The target was an aspartyl protease family protein from Bacteroidota, possibly one domain of it: MNIKLKIQKIPPGGSHIFVKGKIGGKKVTYLIDTGASKSVIDKTYVEKHFSELHVVESKHSTTGLGATYDKSSFITIPNIQIGDFIIPKKEFGLLDLSMINTAYQQAGLDPIIVIIGGDILLKYKGIIDYKNKLIKLYSK

The starting binder was a nanobody, numbered sequentially rather than by an antibody scheme: EVQLVESGGGLVQAGGSLRLSCVASGITHGVDSMAWYRQPPGNERDWVATIFKGLPVPADSVKGRFTVSRDNAKNTLYLQMNSLEPEDTATYYCWDLHEQIWGQGTLVTVSS

Computed backbone of the complex, before any changes:
């Protein structure tokens, strides 16, 4: 399925890639980030719109060479649409995106609710087409 | 494996400057989306500044005094801290958005 992208220049940081969709029937903006391994959803948005859903905490291994993994929280969200592409449910990491959304709002851009990462892109064989300004997603 | 190592902390007089470095090793995505946090003695960890996909975003409390930047060739995140105040005294941590890992921290002490 071909889904329209918005490619936005944001100096000095280059271009950011946005796509429209719906979560639980509500219109939202996603950011596509190929550098992210796990897709995340905004903590504040979840608290406001999905306060009844269960948040799961996960244990992480501590690396011994000067890095400590953060204790992660996860939530499973039903009825995800990326454009018209339907994902019946998806587990997201919870992350506070408020500082990023403050910067986007100051730049005249919509707040993002989800960062789409490699887990979604790999699972649905994502193709980012800069020429045609599309993301292509395929069902299993 | 990803590792974050902060350096450049120390003792500085009020009104002084310091430059912190965070070297990331084992990364596959560069240092484009990283943040600085600080933990004052006896307090919770506070957000200081973020670089997100290259866009620098300082917290209001440090805007105009602190500048976050990166050098992808060196896999290094920087925090330039100017006009330091005693309330800037904290352990400063770098954090990577994509791996969601913390460095070990570097102590900054600002004397009056």
């Amino acid at each position: 399925m071909n889904i329209k992208l918005k490619i936005q220049k944001i100096p000095p940081g280059g271009s950011h890639i946005f796509v429209k969709g719906k979560i639980g029937g509500k219109k939202v903006t996603y950011l596509i980030d190929t550098g992210a391994s796990k897709s995340v959803i905004d903590k504040t948005y979840v608290e406001k719109h999905f306060s009844e859903l269960h948040v799961v905490e996960s244990k992480h291994s501590t690396t011994g060479l000067g890095a400590t993994y953060d204790k992660s929280s996860f939530i499973t969200i039903p009825n995800i649409q990326i454009g018209d592409f339907i994902i019946p449910k998806k587990e997201f990491g919870l992350l506070d995106l408020s500082m990023i959304n403050t910067a986007y709002q100051q730049a005249g851009l919509d707040p993002i609710i989800v960062i789409i990462g490699g887990d979604i892109l790999l699972k649905y064989k994502g193709i980012i087409d800069y020429k045609n300004k599309l993301i292509k997603l395929y069902s299993k | 494996e990803v590792q974050l190592v902060e350096s450049g902390g120390g003792l500085v007089q009020a009104g002084g400057s310091l430059r912190l470095s965070c070297v990331a090793s084992g990364i596959t995505h560069g240092v484009d989306s990283m943040a600085w946090y600080r933990q004052p003695p006896g307090n919770e960890r506070d957000w200081v500044a973020t670089i997100f996909k290259g866009l620098p975003v300082p917290a209001d409390s440090v805007k105009g005094r602190f500048t976050v930047s990166r050098d992808n060739a060196k896999n290094t995140l920087y925090l330039q801290m100017n006009s330091l105040e005693p309330e800037d005294t904290a352990t400063y941590y770098c954090w990577d958005l994509h791996e969601q890992i913390w460095g070990q921290g570097t102590l900054v002490t600002v004397s009056s």

The site combined a hydrophobic surface (target L31, L95, I100, Y104, I115) with polar H16 and D33 and a loop spanning L65 to D70. The binder's CDR2 laid F52 on that surface and paired K53 with target D33. CDR3 reached target L95 and D33 and, with framework W102, hydrogen-bonded to the loop's backbone. All structures and binding effects here are model predictions, so experiments might show otherwise. Each variant was built on the template, the best design up to that point, and compared with it.

Per the model, binding after Q100->R moved upward. This CDR3 residue kept its backbone hydrogen bond with target D70 and added one to the backbone of target L94. Arginine's longer reach probably made the extra bond possible. The variant became the template.

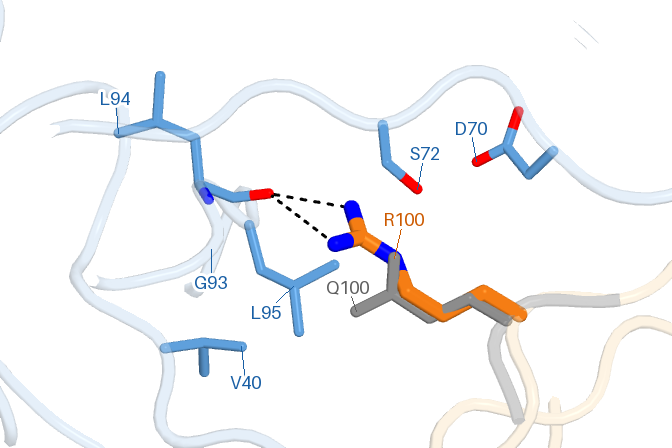
Q100->R, with the old side chain gray, the new one orange, and target residues including D70, L94 and L95 blue. These views use one predicted model apiece and draw its polar contacts as dashes; the text goes by what most predictions agree on, which may be fewer bonds.

Due to F52->K/K53->N/R100->V, the predicted interaction was severely undermined. The binder could not be placed reliably, so its new contacts are unknown. The swaps put a charge where a ring had met hydrophobic residues, removed the partner of target D33 and took away the arginine. Any of these could have mattered, and none was kept.

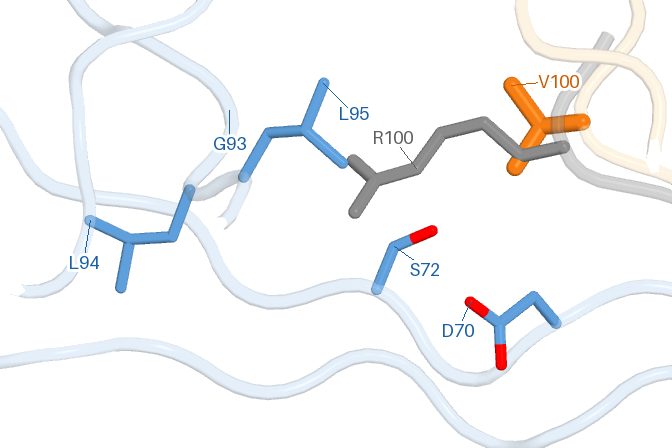
R100->V, overlaid on the earlier design's pose, near target D70, L94 and L95.

Basically, H98->Y pushed modelled binding upward. Like histidine, this CDR3 tyrosine hydrogen-bonded to target D33 and lay against G35 and A36, but it also reached target I115. The larger ring seems to have suited a spot where polar and hydrophobic surfaces meet. Binder H29 also gained target G35, while binder W95 left target L95. The swap was carried forward.

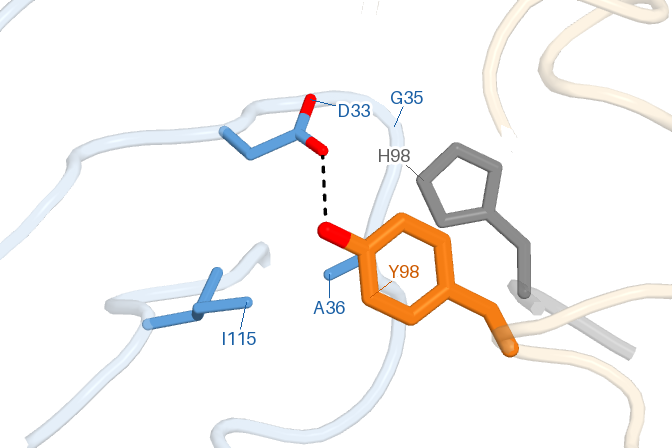
H98->Y beside target D33, G35, A36 and I115.

The way I read the prediction, P56->F/Y98->V/I101->L was a heavy loss for binding. Binder F56 lost proline's contact with target P12, and V98 held none of tyrosine's contacts, whereas L101 still rested on target A67 and Y69. Losing the ring and hydroxyl at 98 is a plausible cause, though it was not isolated. The template stood.

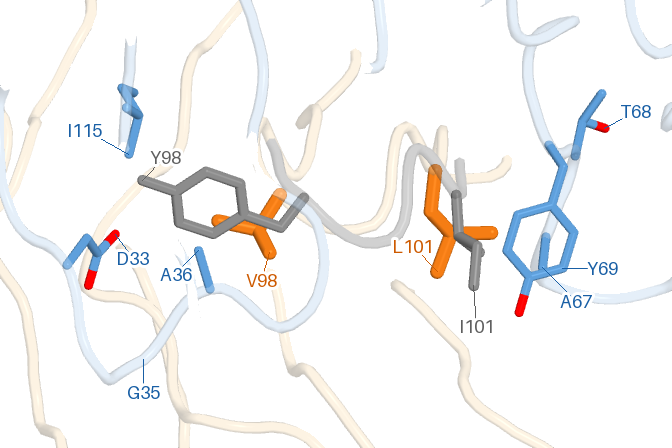
Y98->V and I101->L with target D33, G35, A67, Y69 and I115.

Next, L97->Y was examined in CDR3. Predicted binding was diminished by it. Tyrosine kept target L95 and added I100, but binder H29, F52 and Y98 lost their contacts with target G35, Y104 and I115, respectively. In this template, the ring may have displaced its neighbours. Leucine stayed.

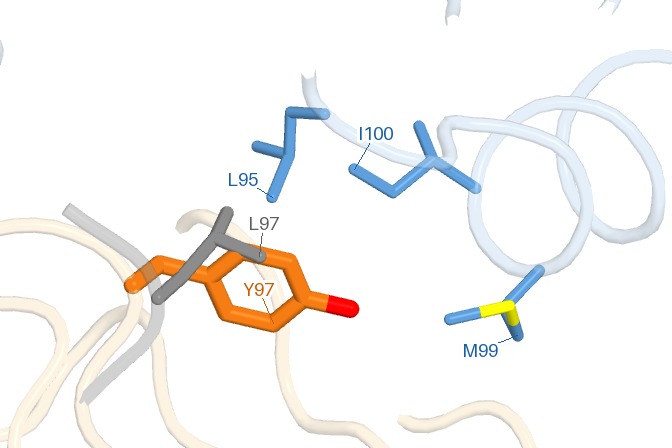
L97->Y near target L95, M99 and I100.

Computed binding after L97->F deteriorated. Phenylalanine touched target I100 and I115 as well as L95, yet the same neighbouring contacts disappeared. That points to ring bulk in this setting, rather than tyrosine's hydroxyl, and shows that one residue can gain contacts while the design loses ground. The swap was dropped.

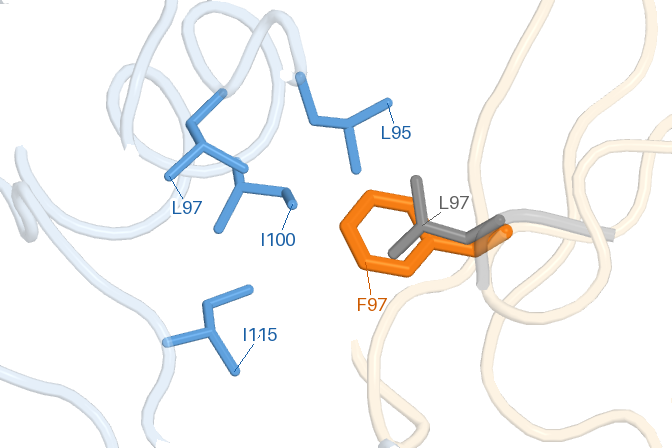
Binder L97->F among the target's L95, L97, I100 and I115.

Per the model, binding after H29->R/R100->D/I101->M moved sharply downward. Binder R29 only grazed target G35, M101 only grazed target A67, and D100 lost the bonds to target D70 and L94. Binder Q3 and W102 also lost their hydrogen bonds to the target loop. An acid near target D70 may have been repelled, but the swaps cannot be separated. All were discarded.

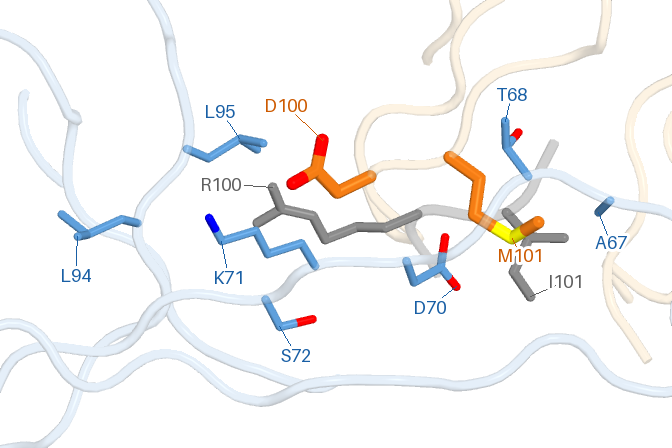
R100->D and I101->M with target A67, T68, D70 and L94.

With P58->Y, the predicted interaction was essentially undisturbed. Neither residue at this CDR2 position held a lasting contact with the target. Nearby, binder L55 and V57 gained contacts on the target helix carrying M99, T102 and A103, while binder P56 left target P12, with no evident net benefit. The template was unchanged.

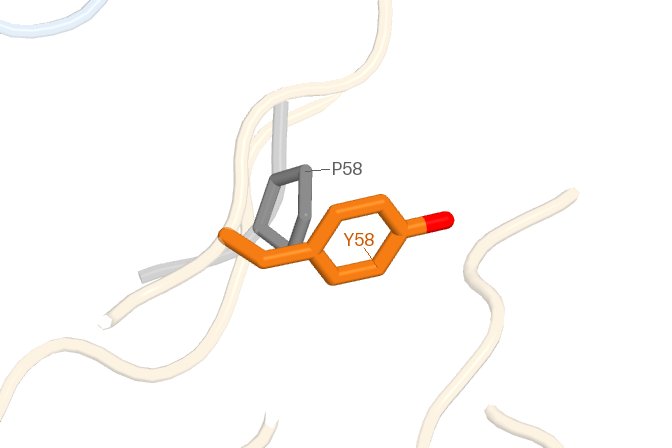
P58->Y, with no target residue near enough to draw.

Basically, L97->V pushed computed binding downward. The shorter side chain scarcely reached target L95, where leucine had sat, and binder Q3 lost its bond to the backbone of target L65. Valine was probably too small to fill the space, and leucine again stayed.

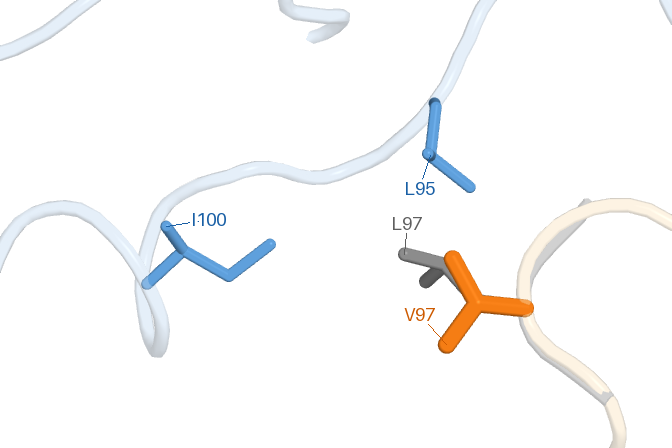
L97->V beside target L95 and I100.

As I see the prediction, K53->T/L55->M/P56->F was a non-event for binding. Binder T53 gave up the salt bridge to target D33 but added a hydrogen bond to target H16. M55 extended leucine's contacts to target H16, I100 and A103, F56 merely brushed target P12, and the CDR2 backbone gained hydrogen bonds. Gains may have offset losses. The swaps were not adopted.

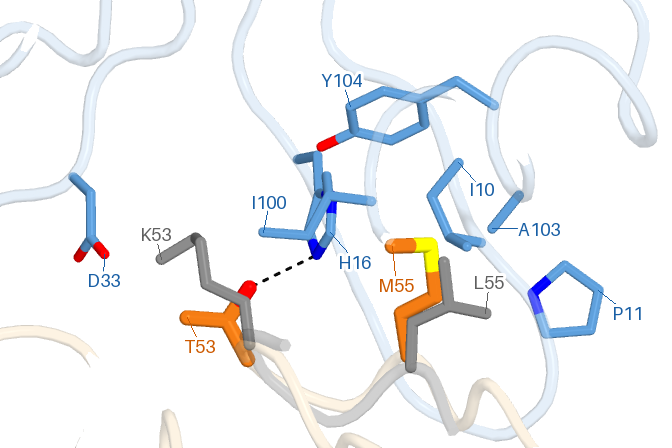
L55->M and K53->T with target I10, H16, D33, I100, A103 and Y104.

Then S33->H was examined in CDR1. Modelled binding was largely unaffected by it. Histidine hydrogen-bonded to target D33, which serine had hardly reached, but binder Q3 lost its bond to target L65 and binder F52 left target Y104. With binder K53 and Y98 already engaging that aspartate, another partner perhaps added little. Serine stayed.

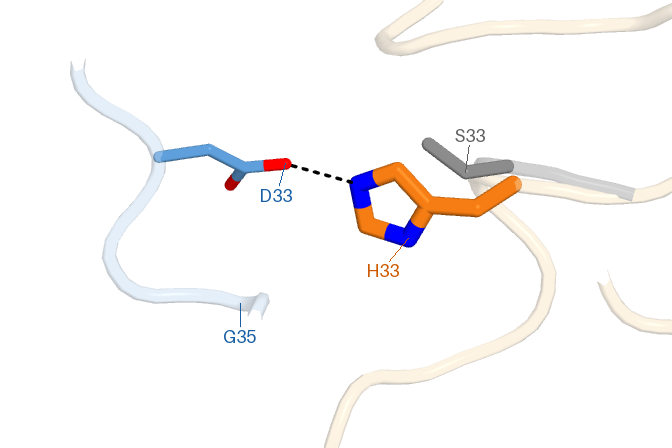
Binder S33->H near target D33 and G35.

Predicted binding after K53->R remained comparable. Arginine reproduced lysine's salt bridge with target D33 and its backbone hydrogen bond to target H16, suggesting that either positive side chain could serve. The template kept lysine.

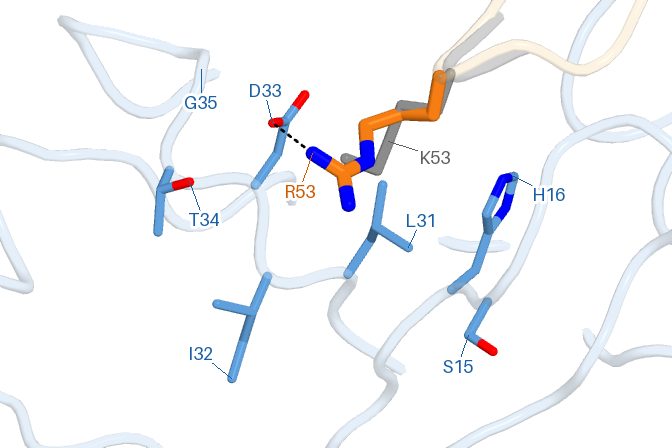
K53->R with target H16, L31, D33 and G35.

Per the model, binding after V57->G moved upward. Valine in CDR2 had leaned on target A103, whereas glycine only skimmed A103 and Q106. However, binder W47, T50 and L55 gained contacts with target T102, M99 and A103, respectively. Removing the side chain may have let the binder settle against this helix, despite lost contacts with target P12 and G35. This variant became the template.

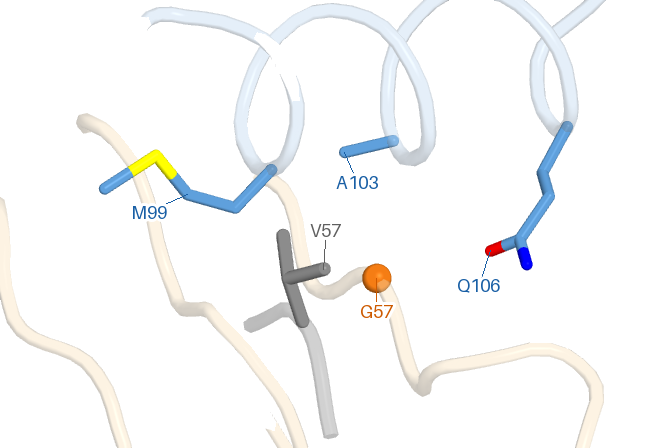
V57->G beside target M99, A103 and Q106.

Due to D32->N/P58->Y/L97->Y, the modelled interaction was reinforced. Binder position 32 made no stable target contact before or after, and Y58 retained a backbone hydrogen bond to target Q106 that proline made in this template. Y97 kept target I100 but left L95, which binder R100 picked up. Binder K63 gained target Q106, and Y98 regained target G35, although contacts with target M99 and H16 thinned.

Earlier, L97->Y alone had lowered predicted binding and P58->Y alone had done little. This time binder F52 held on to target Y104. G57 or the accompanying swaps may have helped accommodate the ring at 97, but the contacts do not settle which swap helped. All three were kept.

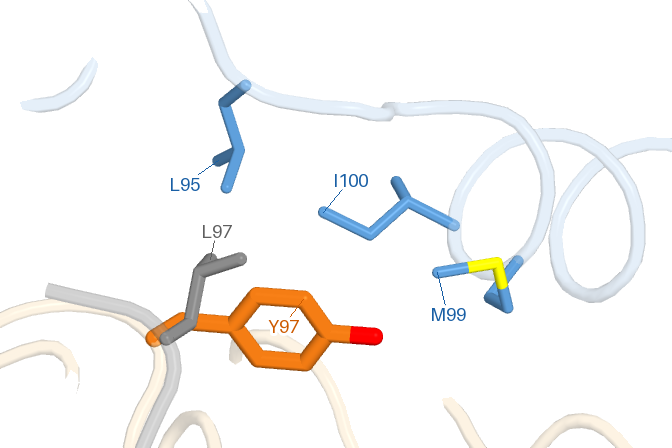
L97->Y with target L95, M99 and I100.

Basically, T50->E/F52->L/Y97->V pushed predicted binding far downward. Binder E50, like threonine, hardly met target M99. L52 retained target I100 but lost L31, Y104 and I115, and V97 traded target I100 for L95. Shrinking two aromatic residues probably left the hydrophobic surface poorly covered, though the new charge may also have contributed. The template stood.

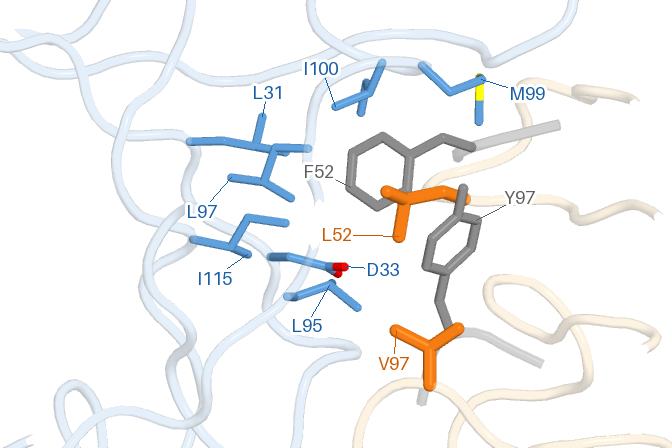
Binder F52->L and Y97->V with target L31, L95, I100 and I115.

The best design therefore carried D32->N/V57->G/P58->Y/L97->Y/H98->Y/Q100->R. It was predicted to bind far better than the starting nanobody, with a confidently modelled interface.

Its sequence was: EVQLVESGGGLVQAGGSLRLSCVASGITHGVNSMAWYRQPPGNERDWVATIFKGLPGYADSVKGRFTVSRDNAKNTLYLQMNSLEPEDTATYYCWDYYERIWGQGTLVTVSS

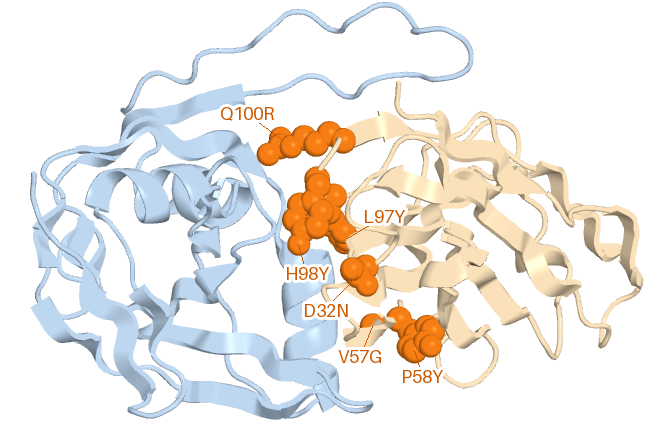
The whole final complex, with the target pale blue, the binder pale orange, and side chains that differ from the start as orange spheres.

Taken together, the predictions favored a binder that covered the hydrophobic surface, engaged target D33 and held the target loop by its backbone. That meant an aromatic F52 on target L31, I100, Y104 and I115, tyrosine at 98 bonding to target D33, and arginine at 100 reaching target L94. The backbones of binder R100 and W102 paired with target D70 and T68. Lysine and arginine served equally at binder 53, and threonine was tolerated alongside other CDR2 swaps.

Against the target helix, the predictions favored glycine at binder 57, with hydrophobic W47 and L55 supplying the packing. Binder 97 depended on context: leucine beat every single swap tried, and tyrosine succeeded only in combination. The predictions argued against valine at 97 and, less directly because the swaps came in groups, against a smaller or charged residue at 52, valine at 98, and valine or aspartate at 100.